Student: The target is acyl carrier protein: MEITAPDVVDAIGSVMDELSHMQPDDAFADLDIDSLTLVEAAVILSNKFGVRVDEFELADAGNAHAAAAMLTNRLAPRNAS

The starting minibinder is: SRQAVIAYMGGAIEYLTKAQKAEPNIPKKMFKKYQEKIDKMADLKKGAEAGEDLAKLNEKFQARAQAIERLLEALQ

In silico complex, binder last:
Amino acid sequence: MEITAPDVVDAIGSVMDELSHMQPDDAFADLDIDSLTLVEAAVILSNKFGVRVDEFELADAGNAHAAAAMLTNRLAPRNAS
Amino acid sequence: SRQAVIAYMGGAIEYLTKAQKAEPNIPKKMFKKYQEKIDKMADLKKGAEAGEDLAKLNEKFQARAQAIERLLEALQ
């Protein structure tokens, strides 16, 4: 399963009004968000895509584009067999 | 059911309120921000009681509840 940057933006923005205008390449640091907001975003993505993501991993990714790649990679290497 | 969701919301609000107040390491400004988020969760419960769309309310409620829980756990 591939998770795209629009998927990440839509998942977060549909739940969190303060991030409803976020663009895929907007740096999370530039959006003036606090740590609770970043944790909320991580929870939303974790629940939506069925993986565990924390706020540090989102901060390290830096934007929704990189976060989508990280999430896709986490799903792809899952030990399914 | 609506009543099951409302009961869940009430229990979660009570649990998080107690957990936040019991947390010795929480900075005062974070305590205030978490309390504001918990107050908004109470507003979501009020909406559920008033017959609003449960799926959307519960999605927002759960994301906020889990975020607060994660941050409280990280302080320990």

Tutor: All structures and outcomes here come from computation, and none from experiment.

Student: The first trial is Lys60Leu/Arg70Asn. Binder Lys60 touches target Val15 and forms a salt bridge with Asp17, while binder Arg70 rests on target Val39. What happens?

Tutor: Predicted binding is reduced, so the starting design stays. The variant cannot be placed reliably, though losing a charge pair may contribute.

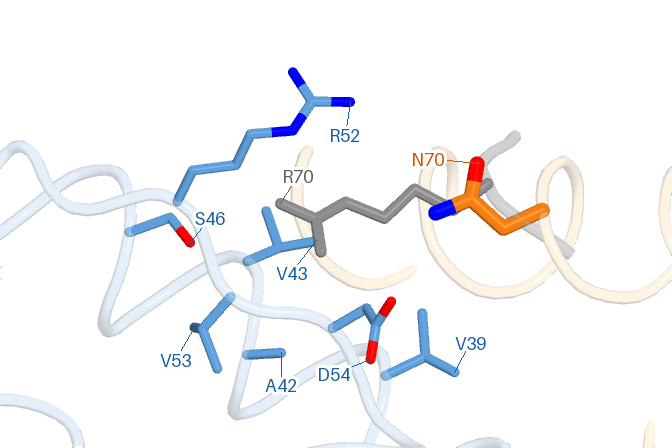
Arg70Asn near target Val39 and Val43, with the old side chain gray, the new one orange and target residues blue. Here and below, any dashes link polar atoms that lie close in one sampled model; the text follows the consensus of the predictions, so the two can differ.

Student: What about Gln66Asp/Ala67Val? Gln66 lies against target Val43, and Ala67 against target Val39 and Glu40.

Tutor: It comes out behind in the prediction, with no dependable binding geometry. Aspartate may be unwelcome on this acidic target, or the branched valine may lack room.

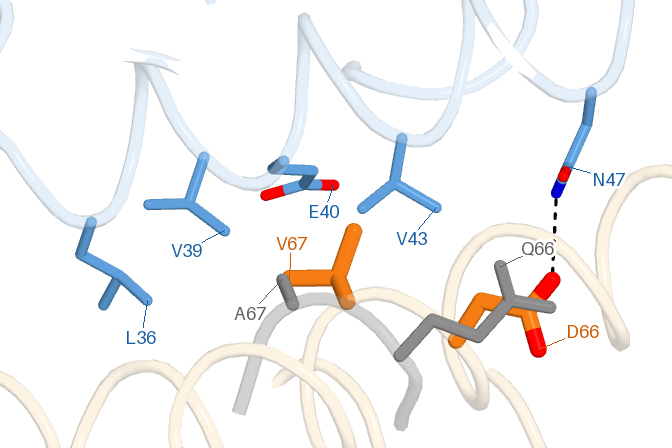
Gln66Asp/Ala67Val beside target Val39, Glu40 and Val43.

Student: In Arg64Ile/Ala74Arg, the old Arg64 pairs with target Glu40, and Ala74 has no lasting contact.

Tutor: Predicted binding is greatly improved, making this the best design so far. Ile64 only grazes target Glu40, while Arg74 forms a salt bridge with target Glu55 and leans on Phe56. The new anchor may help, as may removing a poorly suited arginine, but this trial cannot separate the two.

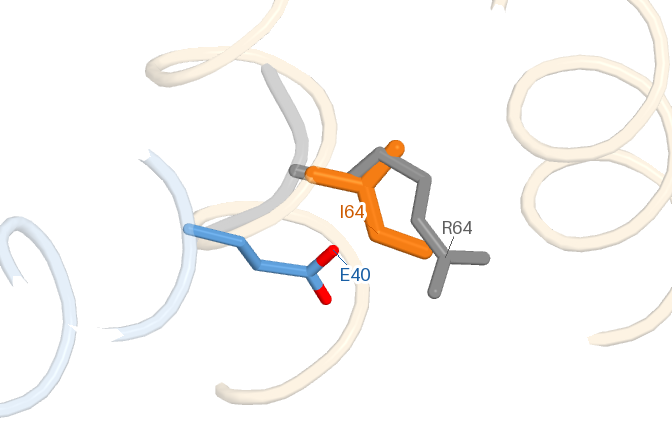
Arg64Ile beside target Glu40.

Student: From there, what does Lys37Leu/Ala67Asn do? Lys37 bridges target Glu18 and Glu40 and touches Leu36, and Ala67 sits on target Val39 and Glu40.

Tutor: Predicted affinity is much lower, and the binder's placement is uncertain. Leucine cannot pair with the glutamates, and asparagine may crowd the space that alanine fits.

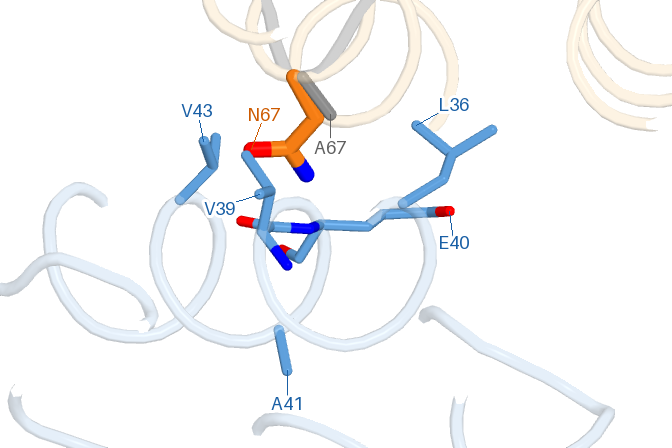
Ala67Asn, laid onto the earlier design's pose, near target Val39, Glu40 and Val43.

Student: And Ala63Glu/Arg70Pro? Ala63 contacts target Ile44, and Arg70 contacts target Val39.

Tutor: The pair is predicted to be very harmful, and no trustworthy arrangement emerges. Proline probably disrupts the binder's third helix, and glutamate may put a charge against a hydrophobic surface.

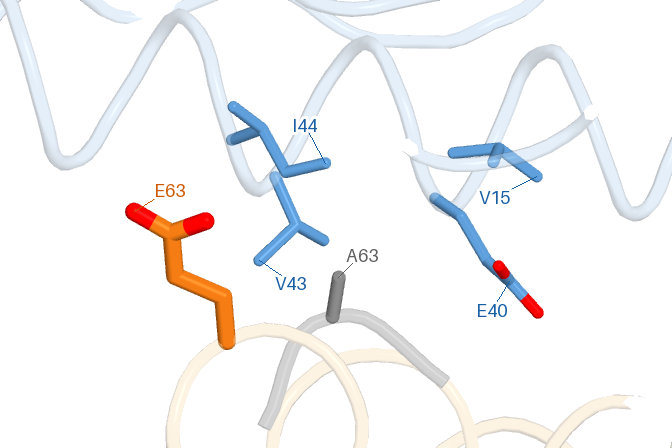
Ala63Glu among target Val15, Glu40, Val43 and Ile44.

Student: Next is Lys33His/Ile64Tyr. Lys33 makes a salt bridge with target Asp34, and Ile64 just brushes target Glu40.

Tutor: It underperforms badly in silico. His33 hydrogen-bonds to target Asp34 and touches Leu36, while Tyr64 hardly reaches target Val15. Binder Lys37 and Gln66 gain contacts, but Arg74 comes off target Phe56. The bulky tyrosine may shift the helix, though either replacement could be responsible.

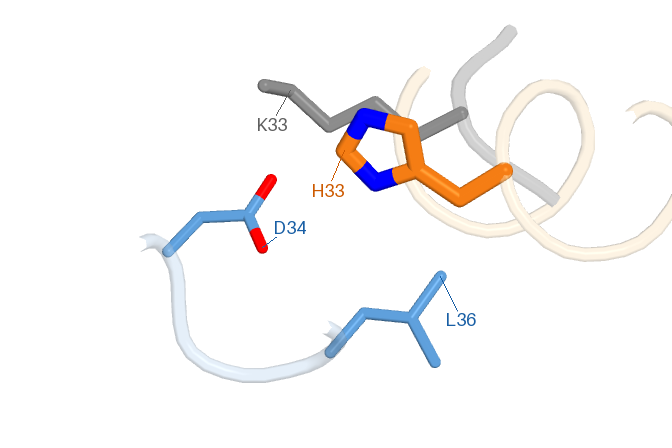
Lys33His beside target Asp34 and Leu36.

Student: How does Arg70Ile/Leu71Glu fare? Both old residues touch target Val39, and Leu71 also meets target Leu36.

Tutor: It comes out ahead in the prediction, and both replacements are carried forward. Ile70 stays on target Val39. Glu71 keeps leucine's partners and adds a hydrogen bond to target Ser35, while binder Met30 reaches target Asp34. Isoleucine plausibly suits the nonpolar valine, and the hydrogen bond may also contribute.

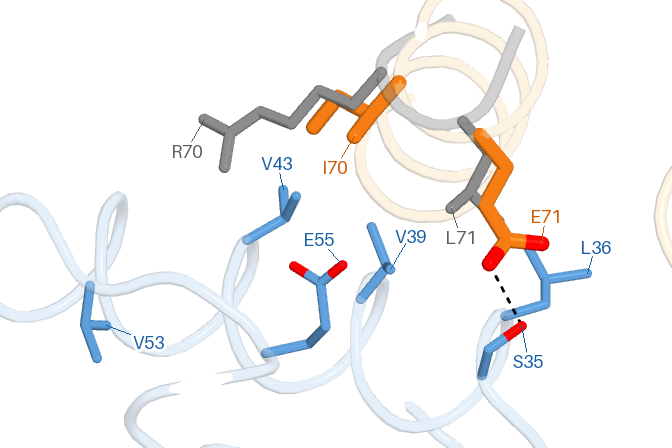
Arg70Ile/Leu71Glu with target Ser35, Leu36, Val39 and Val43.

Student: Then consider Lys37Arg/Glu71Asp, which preserves both charges. Lys37 engages target Glu18, Glu40 and Leu36, and Glu71 engages target Ser35, Leu36 and Val39.

Tutor: Predicted affinity is lower. Arg37 trades target Glu18 for Asp34 and hydrogen-bonds to Thr37. Asp71 loses the bond to target Ser35 and most of its packing, and binder Met30 leaves target Asp34. Aspartate seems too short, so reach may matter even when charge is unchanged.

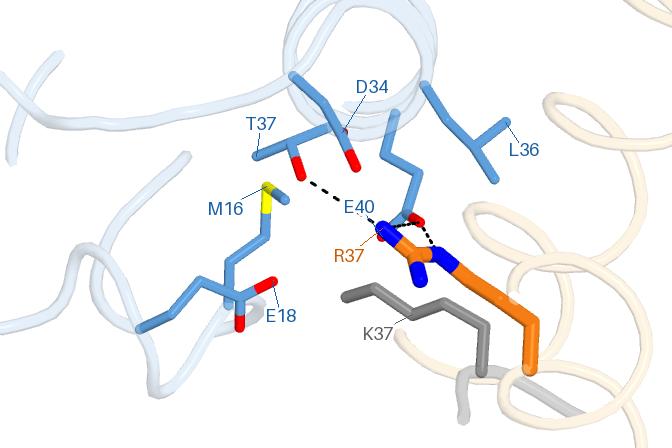
Lys37Arg among target Glu18, Asp34, Thr37 and Glu40.

Student: What of Tyr34Val/Ala63Asn? Binder Tyr34 rests on target Leu36, and Ala63 on target Ile44.

Tutor: Predicted binding is reduced. Asn63 touches target Val43 and Ile44 and hydrogen-bonds to Asn47, but Val34 scarcely reaches target Leu36. Binder Glu59 loses target Val15 and Lys48, and binder Glu71 sits close to target Glu55. Those losses and the repulsion may outweigh the new bond.

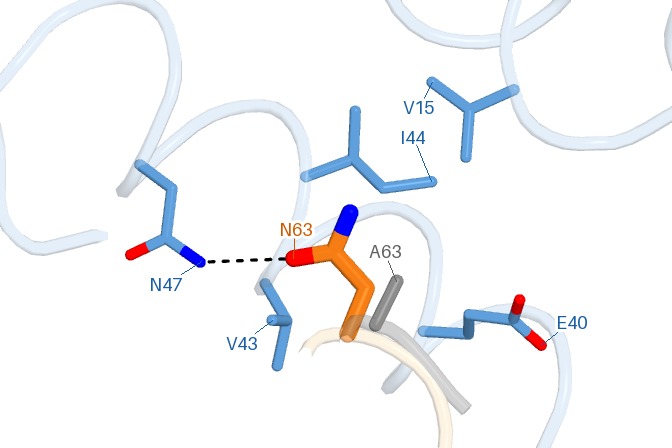
Ala63Asn near target Val43, Ile44 and Asn47.

Student: Suppose the pair is Glu59Lys/Ala63Asn. Glu59 touches target Val15 and pairs with Lys48, and Ala63 again starts on target Ile44.

Tutor: This underperforms in silico too. Asn63 makes the same contacts as before, while Lys59 finds no steady partner. Binder Lys60 loses its bridge to target Asp17, and Glu71 again nears target Glu55. The charge reversal is a plausible cost, but asparagine might be displacing the helix in both trials.

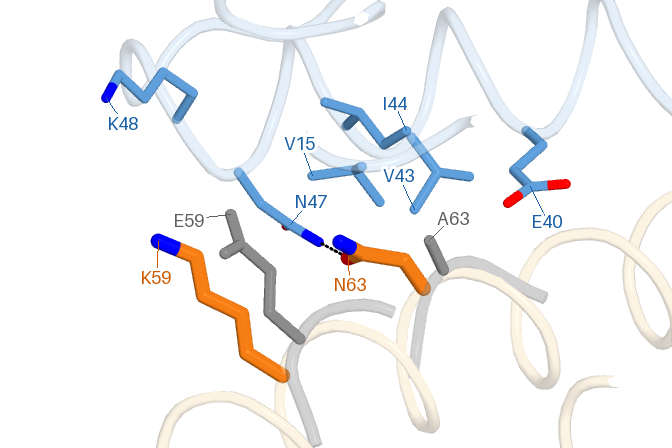
Glu59Lys/Ala63Asn with target Val15, Ile44, Asn47 and Lys48.

Student: And Gln66Val/Ala67Tyr? Gln66 meets target Val43, and Ala67 meets target Val39 and Glu40.

Tutor: It falls far behind in the prediction, without a reliable bound structure. Valine, asparagine and tyrosine at binder position 67 have all accompanied that uncertainty. This suggests a tight space, although each came with another replacement.

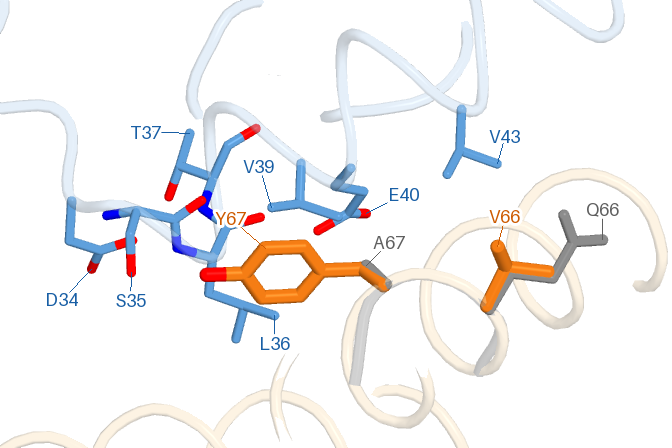
Gln66Val/Ala67Tyr, laid onto the earlier design's pose, near target Leu36, Val39, Glu40 and Val43.

Student: In Lys60Phe/Glu71Gln, Lys60 starts on target Val15 and Asp17, and Glu71 on target Ser35, Leu36 and Val39.

Tutor: The combination is predicted to be harmful. Phe60 lies against target Val15 and Met16, Gln71 retains the hydrogen bond to target Ser35, and binder Met30 loses target Asp34. Perhaps the added packing does not repay the lost salt bridge to target Asp17.

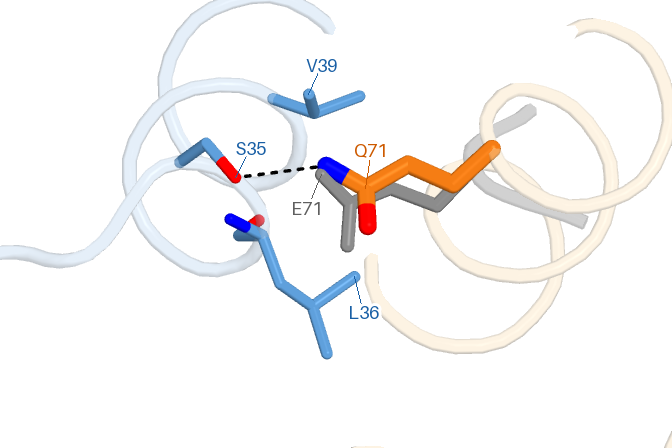
Glu71Gln beside target Ser35, Leu36 and Val39.

Student: What happens with Lys33His/Glu71Tyr? Lys33 pairs with target Asp34, and Glu71 bonds to target Ser35 while touching Leu36 and Val39.

Tutor: Predicted affinity is higher, so this becomes the best design so far. His33 rests on target Asp34 and Tyr71 on target Leu36, which binder Tyr34 no longer touches. Binder Lys37 gains a hydrogen bond to target Thr37. An aromatic ring covering leucine may offset the lost polar interactions, but the contacts do not settle it.

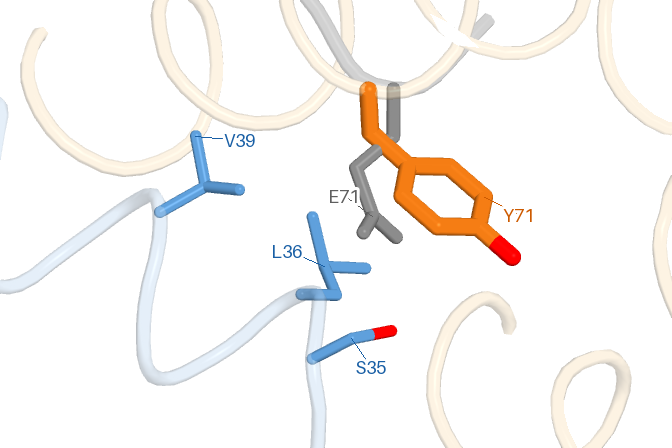
Glu71Tyr beside target Ser35, Leu36 and Val39.

Student: On that design, what about Lys37Met/Ile64Arg? Lys37 contacts target Glu18, Glu40, Leu36 and Thr37, while Ile64 skims target Glu40.

Tutor: Predicted binding is sharply reduced. Met37 keeps only target Leu36, and binder Met30 and His33 lose their contacts. Arg64 bridges to target Glu40 and binder Lys40 to target Glu18, but these may be poor substitutes for the network around Lys37.

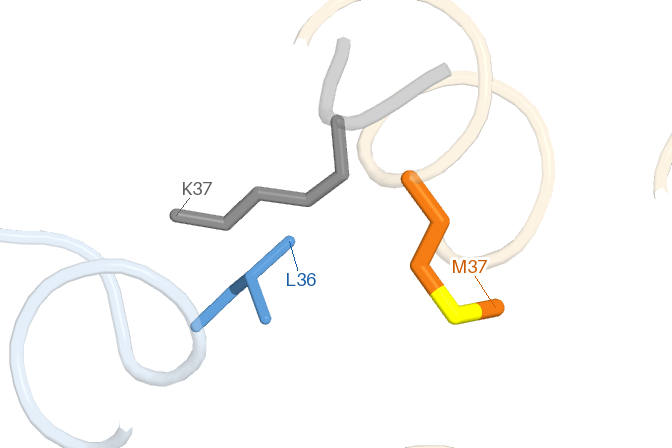
Lys37Met beside target Leu36, with the old binder laid onto the new pose.

Student: And Ile64Arg/Ile70Phe, which leaves Lys37 in place? Ile64 lightly touches target Glu40, and Ile70 sits on target Val39.

Tutor: Again predicted affinity is far lower. Arg64 bridges target Glu18 and Glu40, Phe70 covers target Val39 and Val43, and binder Lys40 loses target Asp17. The contacts alone do not explain so large a drop. Arginine at 64 might compete with Lys37 for the same glutamates, which would fit the earlier gain when it was removed.

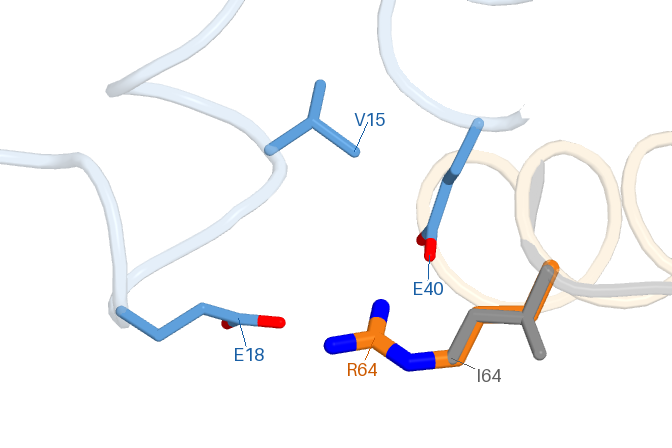
Ile64Arg near target Val15, Glu18 and Glu40.

Student: How about Gln20Arg/His33Lys? Gln20 has no steady contact with the target, and His33 touches target Asp34.

Tutor: Predicted binding is essentially unchanged, so neither replacement is kept. Arg20 finds no partner, and Lys33 touches target Asp34. Position 33 seems to accept either residue, which points to Tyr71 for the earlier gain with histidine and to Tyr64 for the earlier loss.

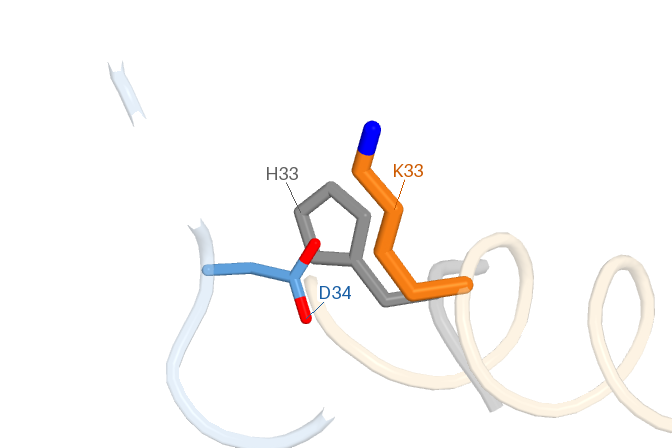
His33Lys beside target Asp34.

Student: Which design is best overall?

Tutor: The one carrying Lys33His/Arg64Ile/Arg70Ile/Leu71Tyr/Ala74Arg. It far outperforms the start in silico, and its interface is predicted with confidence: SRQAVIAYMGGAIEYLTKAQKAEPNIPKKMFKHYQEKIDKMADLKKGAEAGEDLAKLNEKFQAIAQAIEIYLERLQ

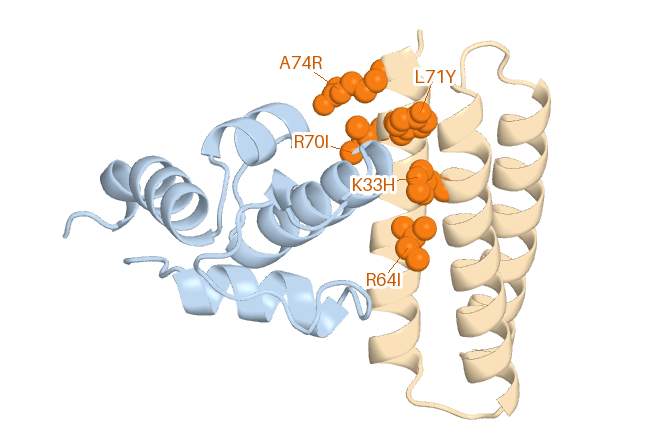
The whole final complex, with the target pale blue, the binder pale orange and side chains that differ from the start as orange spheres.

Student: So what does this target want from a binder?

Tutor: The predictions favor covering its hydrophobic patch while placing positive charges at the surrounding acids. On the binder's third helix, Ile68 and Tyr71 cover target Leu36, Ile70 covers target Val39, and Gln66 meets target Val43 and Asn47. Small alanines appear to suit binder positions 63 and 67.

Around that core, binder Lys37 pairs with target Glu18 and Glu40, binder Lys40 and Lys60 with target Asp17, and binder Arg74 with target Glu55 beside Phe56. Glu59 stays against target Val15, and either histidine or lysine at 33 can face target Asp34.

The predictions disfavor replacing Lys37 or Lys60, reversing the charge at 59, enlarging either alanine, shortening the side chain at 34 or 71, and putting proline in the helix. At 64 they favor isoleucine over arginine or tyrosine, even though arginine makes salt bridges there. Since the replacements all came in pairs, these preferences for single positions remain inferences.